The target is a GAF domain-containing protein from Colwelliaceae, possibly a single domain of it, with the sequence: MDNIVSSLSIALSNPRLTLHNKLVKLCHAIDKAIPSCNRVSIWLFSDDYCEMTSLMCIDETNTISAGEELFSDTYSDYFDHILNNQFLVSSDAKNCDIAKCFNLGYFDIYDIHSLLDITFEHDFKPLGIICCERTGNKTEWTEKDLNQLKRIASITSTFLADNVSKTYSKIDKSSLIEKLS

The starting design is a 66-residue minibinder: MSPLERAIEYFEQGDPENALRYLKRGMEREPDVAGYAFLFYAAIKSGDPEFIREALEELREALEAS

In silico complex, binder last:
């Protein structure tokens, strides 16, 4: 087993770490486990699945941000896919039928060329997304990349999703954005 | 026998429900190895045989080293 996945499990089992610090460790573990990725973000679906809000994004310059909103009515091909399938592997994201809806409002803004996404769950329903991206140029996602992400998503669902849900999912949108600031 | 050793026994006997129960107990009582117990718990829930096999081996190794 890759030590990155087991080290993440050890860190997430520590009750002294805040949810923010656990999200930082999660993003760093993803970046290490999937070396061709250089932008990692964790997203939370709204209760009605009409939007998602970034809980944390660590970009290619190692800048942390949060609170970005992406709406299902703008990105319906992606939302339909990811909510009905667990993951999306898109090495050429700007030409992917599922992901190219992001071109104008998201990929072009951040210079994103490749997308590797997976849902994590709470109570057997999608709660959010782990989003791995390559900026600057395309990369080819490997089977190892996807397998690492699936393992990390399973750990996230098992340990972190309950804390995420309790902290963020039962509050209004203004309060959510304020908490993320 | 520790809760985590009992969990491994239950899993190997084909009783994953009790394995999961003893993994949760062991996570609380054996903090030095709780992350490996958590990893095995997540692997069982995933249903992925390769992940399960690898997580079990890491838990066994961690228990032997502690």
């Amino acid at each position: 087993m890759d030590n990155i996945v087991s080290s993440l499990s050890i860190a997430l089992s520590n009750p002294r770490l805040t949810l923010h610090n656990k999200l930082v460790k999660l993003c760093h573990a993803i970046d290490k486990a999937i070396p061709s990725c250089n932008r990692v973000s964790i997203w939370l679906f709204s209760d009605d699945y009409c939007e998602m809000t970034s809980l944390m994004c660590i970009d290619e310059t190692n800048t942390i941000s949060a609170g970005e909103e992406l709406f299902s009515d703008t990105y319906s091909d992606y939302f339909d896919h990811i909510l009905n399938n667990q993951f999306l592997v898109s090495s050429d994201a700007k030409n992917c039928d599922i992901a190219k809806c992001f071109n104008l409002g998201y990929f072009d803004i951040y210079d994103i060329h490749s997308l590797l996404d997976i849902t994590f769950e709470h109570d057997f329903k999608p709660l959010g997304i782990i989003c791995c991206e390559r900026t600057g140029n395309k990369t080819e996602w490997t089977e190892k990349d996807l397998n690492q992400l699936k393992r990390i998503a399973s750990i996230t669902s098992t340990f972190l999703a309950d804390n995420v849900s309790k902290t963020y999912s039962k509050i209004d949108k203004s309060s959510l954005i304020e908490k993320l600031s | 026998m520790s809760p985590l050793e009992r969990a491994i026994e239950y899993f190997e006997q084909g009783d994953p429900e009790n394995a999961l129960r003893y993994l949760k107990r062991g996570m609380e009582r054996e903090p030095d190895v709780a992350g490996y117990a958590f990893l095995f718990y997540a692997a069982i829930k995933s249903g992925d045989p390769e992940f399960i096999r690898e997580a079990l081996e890491e838990l066994r190794e961690a228990l032997e080293a502690s």

The site combines the target's N-terminal stretch, from M1 to S13, with a helical stretch that includes R151, S154, I155, T158 and F159. From the binder's third helix, Y36, F38, L39 and Y41 rest on target I10, F159, S6 and T158, respectively. Binder A42 lies against target I155 and T158 and makes a backbone hydrogen bond to S154. On the binder's fourth helix, F51 and E54 meet target R151, the latter through a salt bridge, while E58 touches target M1 and hydrogen-bonds to S6.

All structures and effects on binding described here are computed estimates, and none has been measured. Swaps always refer to the binder, and each candidate is compared with the working design, the best found up to that point.

Consider G35E. Relative to the starting design, its predicted affinity is lowered. The glycine, in the third helix, only grazes target S9, I10 and S13, and with glutamate the binder has no reliable placement. A charged side chain may be hard to accommodate where the helices approach each other.

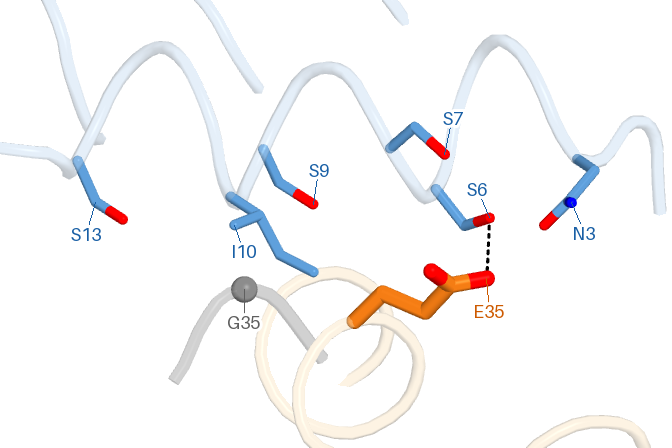
The G35E swap near target S9, I10 and S13, with the old residue in gray, the new one in orange and target residues in blue. Each close-up shows one of several predicted models, with close polar atoms joined by dashes; a bond that most other predictions lack is treated as absent in the text.

For variant A55F, predicted affinity is far lower. The alanine, in the fourth helix, has no lasting contact with the target, yet phenylalanine leaves the docking uncertain. The ring might crowd the interface or the binder's own helices.

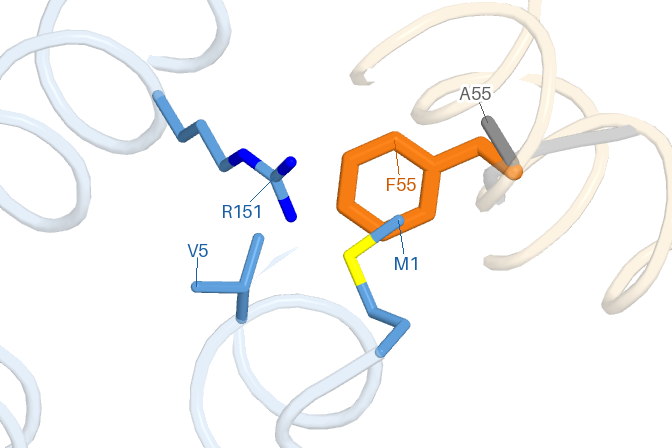
A55F laid onto the earlier pose, with target M1, V5 and R151.

In mutant F38M+F51V, modelled binding is greatly diminished. The rings that rested on target F159 and R151 are both removed, and no dependable complex emerges. Either swap could be responsible.

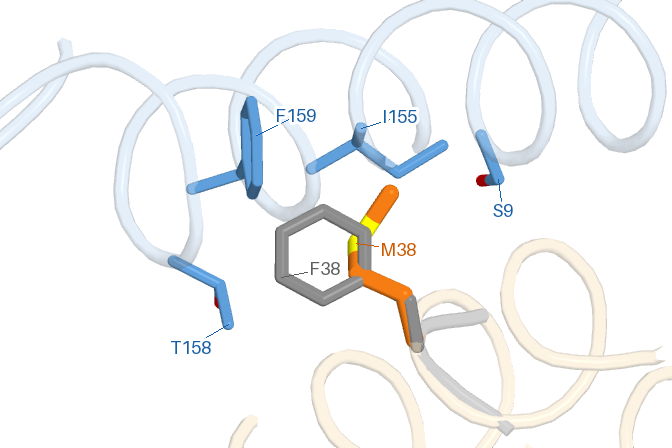
F38M laid onto the earlier pose, with target S9, I155, T158 and F159.

E12L+Y41H gives a better predicted binder and becomes the working design. Position 12, in the first helix, stays clear of the target, while H41 leans on target T158 as the tyrosine did. A smaller ring with polar nitrogens may suit threonine's mix of methyl and hydroxyl groups, although the gain cannot be assigned to one swap.

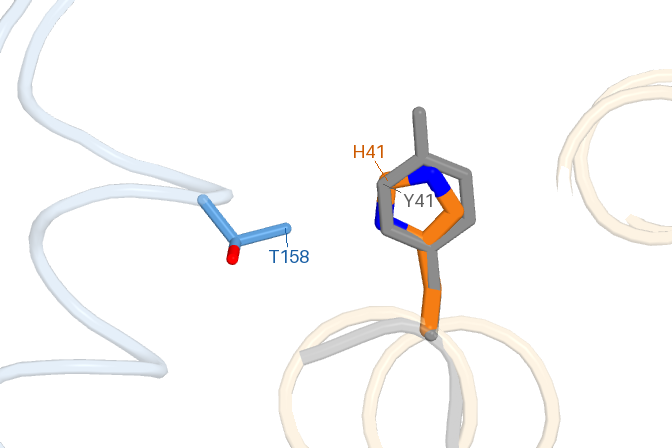
Y41H beside target T158.

With A42L, expected affinity falls far below that of the working design. Alanine sits against target I155 and T158, close enough for a backbone hydrogen bond to S154, whereas the leucine candidate finds no convincing position. The larger side chain probably holds the two helices apart.

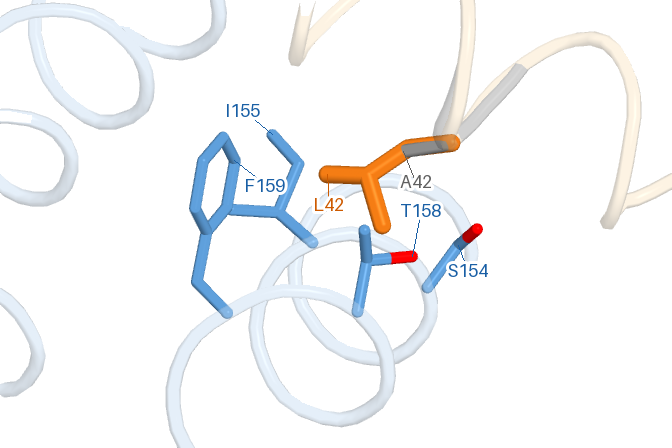
A42L laid onto the earlier pose, with target S154, I155, T158 and F159.

Variant G35N+F51Y+E54W has a much lower predicted affinity. In the working design, G35 makes a backbone hydrogen bond to target S9, F51 covers target V5 and R151, and E54 pairs with that arginine. The swaps enlarge all three residues and remove the negative charge, and the binding mode becomes unclear. Their separate costs are unknown.

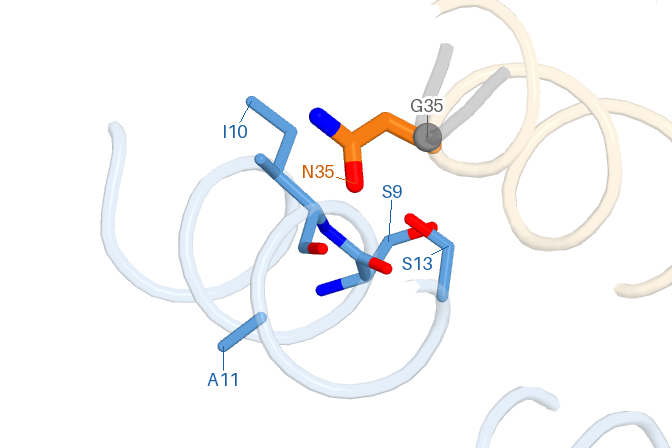
G35N laid onto the earlier pose, with target S9, I10, A11 and S13.

Mutant Y36P+F38V+F51H shows sharply diminished binding in the prediction. The original rings contact target I10, F159, and V5 with R151, respectively, and without them the binder cannot be placed with confidence. Proline may also distort the third helix, so several causes are plausible.

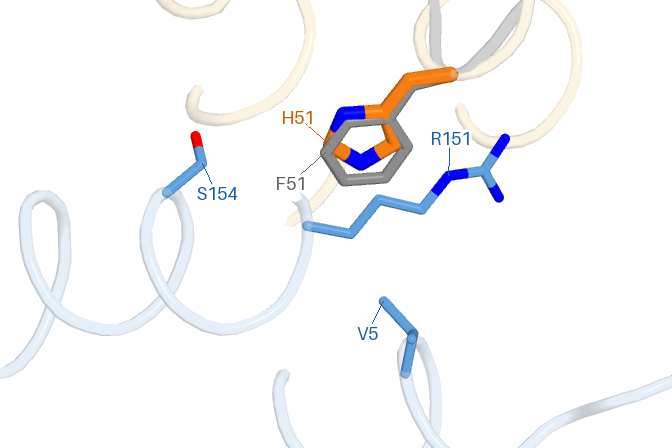
F51H laid onto the earlier pose, with target V5, R151 and S154.

F51A yields a far worse predicted binder. This candidate isolates the ring that lies on target V5 and R151, and cutting it to a methyl group is enough to lose a well-defined complex. Phenylalanine offers a broad surface to both valine and the long arginine side chain, and its loss may have contributed to the earlier combined results.

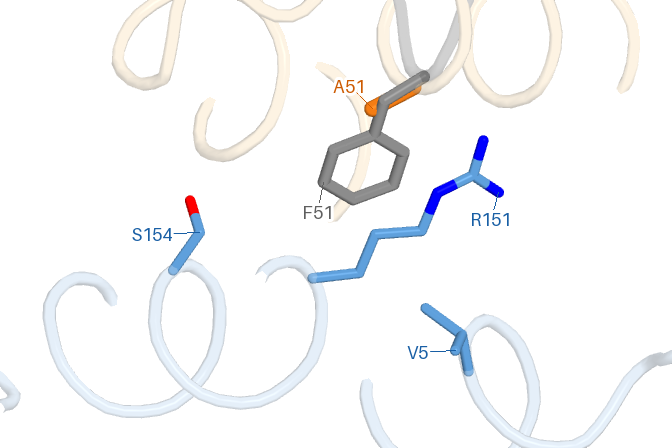
F51A laid onto the earlier pose, with target V5, R151 and S154.

Consider A34R+D48E. Computed affinity is lowered by a wide margin. Binder A34, in the third helix, just brushes target S13, and the loop residue D48 has no regular partner on the target. The candidate has no trustworthy pose. Crowding by arginine is a reasonable suspicion, but it is not tested alone.

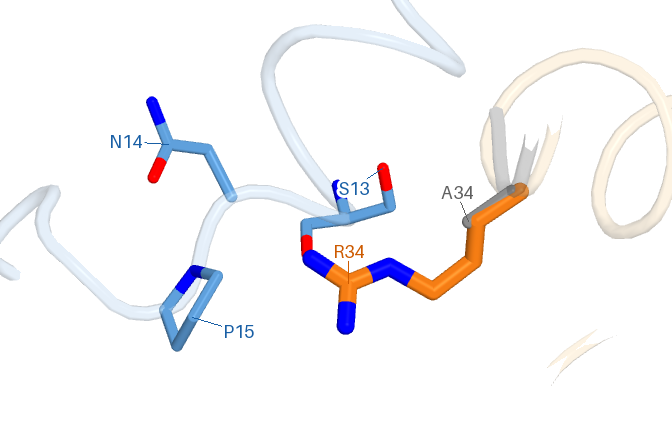
A34R beside target S13, N14 and P15.

For variant D32E, predicted affinity is higher, and the swap is carried forward. This loop position keeps its charge and makes no steady contact with the target in either form. Binder G35 and L39 actually lose their backbone hydrogen bonds to target S9, so the contacts do not explain the gain.

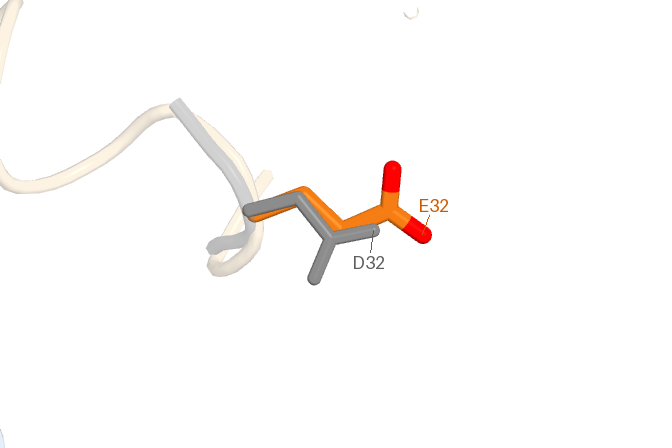
D32E, with no target residue close enough to be drawn.

In mutant F51M+A55V, expected binding is strongly diminished. Binder F51 now spans target M1, V5 and R151, with A55 at the fringe of M1. After the swaps, the docking is unresolved. Flexible methionine may substitute poorly for a flat ring, and branched valine may fit poorly in the helix. Both positions have already proved sensitive on their own.

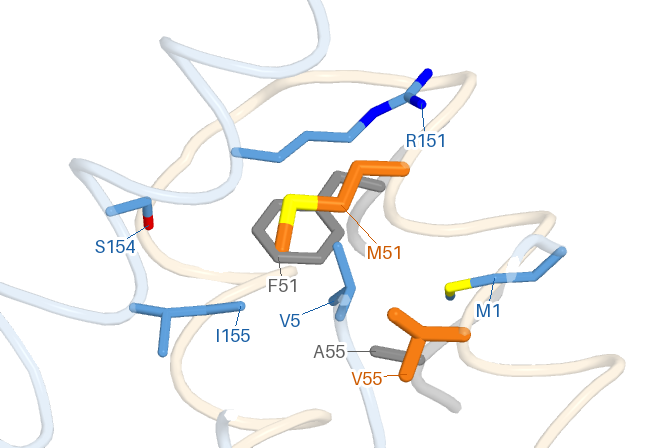
F51M+A55V with target M1, V5, R151, S154 and I155.

G35Q makes a much worse predicted binder. Where glycine only skims the target, glutamine gains a backbone hydrogen bond to S9 and lies against I10. Binder H41 also picks up contact with target T158, but Y36 loses target I10 and L39 loses target S6. The added side chain seems to displace its neighbours, consistent with the setbacks in the other candidates that replace this glycine.

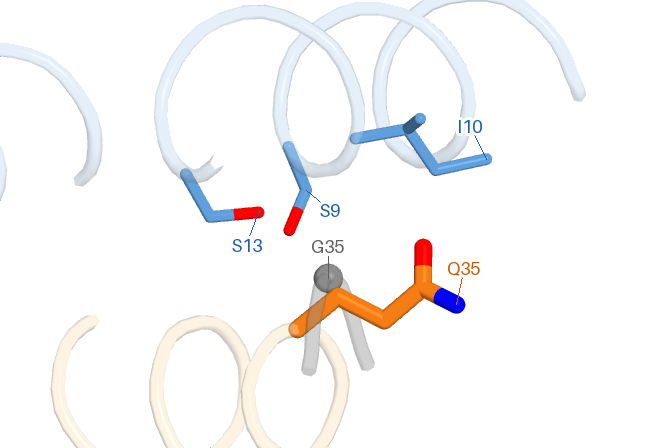
G35Q beside target S9, I10 and S13.

With F38L, modelled affinity is raised, and this candidate becomes the working design. Phenylalanine reaches target S9, I155, T158 and F159, while leucine keeps only S9 and T158. In exchange, binder H41 settles on target T158 and A42 on target S154. The smaller hydrophobic side chain may let the third helix seat more closely.

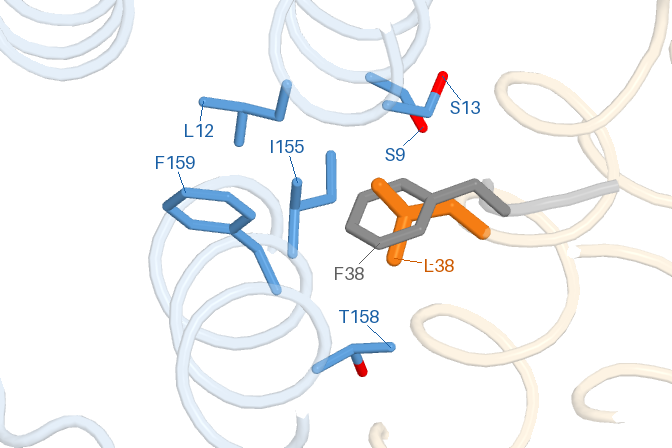
F38L among target S9, L12, S13, I155, T158 and F159.

Variant L38Y has a far lower computed affinity. Tyrosine trades leucine's contacts with target S9 and T158 for S13 and F159, and binder A42 gains contact with T158. The longer, hydroxyl-tipped ring apparently cannot occupy the space that leucine fills.

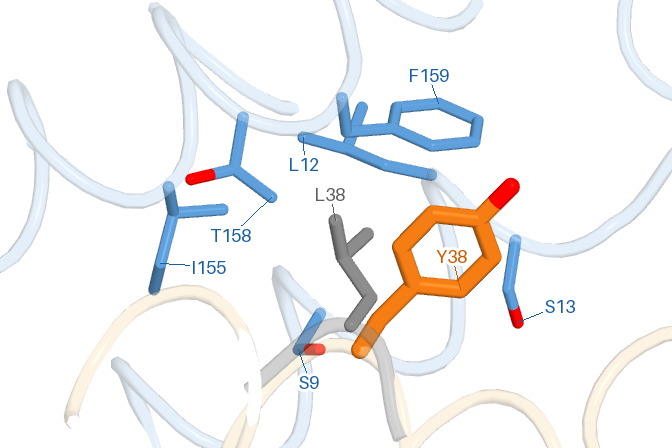
L38Y among target S9, L12, S13, I155, T158 and F159.

Mutant R29E+V33N+I52M shows enhanced predicted binding, and all three swaps are kept. They lie in the second helix, a loop and the fourth helix, respectively, and none engages the target steadily before or after. An effect on the binder's shape or overall charge is possible, but the contacts offer no explanation and no swap can be singled out.

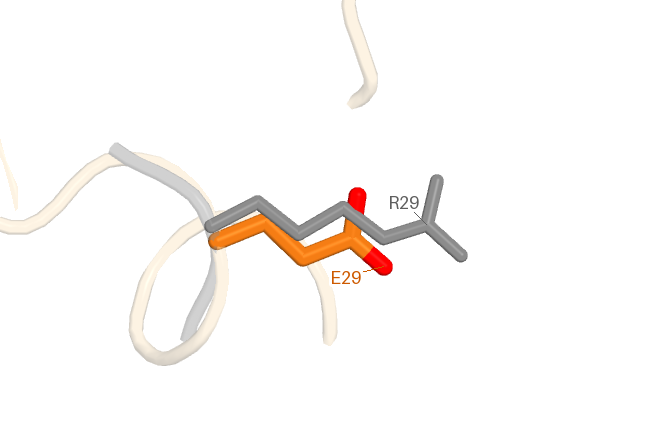
R29E, with no target residue near enough to show.

L39S gives a worse predicted binder. Leucine lies across target M1, S6 and S9, whereas serine makes only a hydrogen bond to S9. Elsewhere, binder G35 and E58 gain hydrogen bonds to target S13 and S6, and F51 exchanges target M1 for I155. The new polar contacts appear not to repay the lost nonpolar coverage.

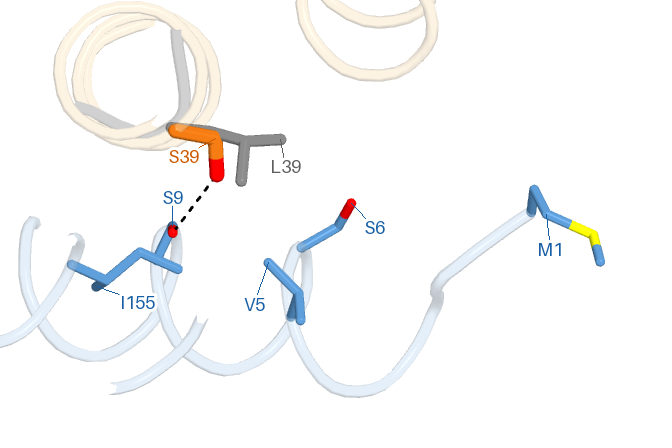
L39S with target M1, V5, S6, S9 and I155.

Consider L38F, which restores the original residue. Predicted affinity is lowered. The ring retains target S9 and T158 and adds L12, S13, I155 and F159, but binder A34 loses its backbone hydrogen bond to target S13. As with tyrosine, extra bulk seems to compromise the fit, even though phenylalanine touches more of the target.

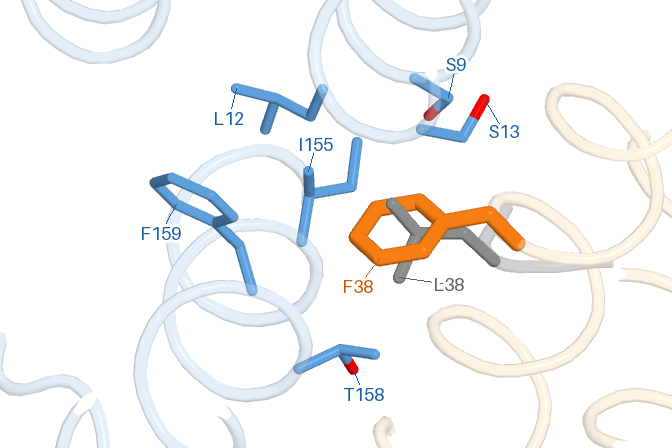
L38F among target S9, L12, S13, I155, T158 and F159.

The best design overall carries E12L+R29E+D32E+V33N+F38L+Y41H+I52M. It is predicted to bind far better than the starting design, with a confidently modelled interface, and its sequence is: MSPLERAIEYFLQGDPENALRYLKRGMEEEPENAGYALLFHAAIKSGDPEFMREALEELREALEAS

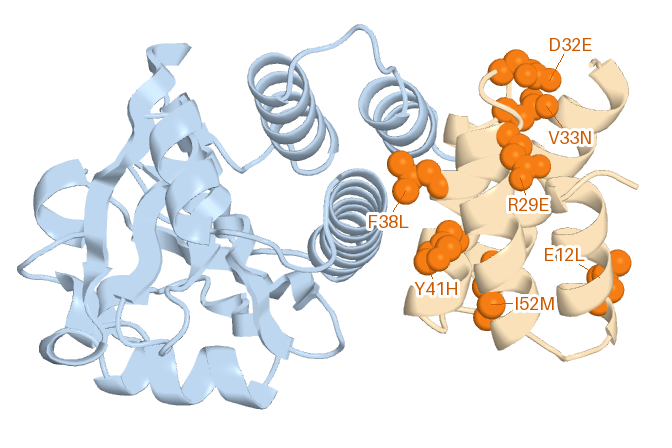
The final complex, with the target in pale blue, the binder in pale orange and side chains that differ from the start as orange spheres.

Against this target, the predictions favor a closely seated third helix with small residues at its tightest points. These are glycine at binder position 35, alanine at 42, whose backbone bonds to target S154, and probably alanine at 34, whose backbone bonds to target S13. Between them, leucine suits position 38, against target S9 and T158, and position 39, across target M1, S6 and S9. Binder Y36 covers target I10, and H41 both rests on and hydrogen-bonds to target T158, although neither residue is tested in isolation.

On the fourth helix, the predictions favor phenylalanine at 51, spanning target M1, V5 and R151, with a small alanine at 55. The best design also retains the salt bridge from E54 to target R151 and the contacts of E54 and E58 with target M1. The changes to avoid are added bulk at 35, 42 or 55, aromatic rings at 38, a small polar residue at 39 and loss of the ring at 51. Additional contacts do not in themselves improve predicted binding, and swaps away from the interface can help for reasons the contacts do not reveal.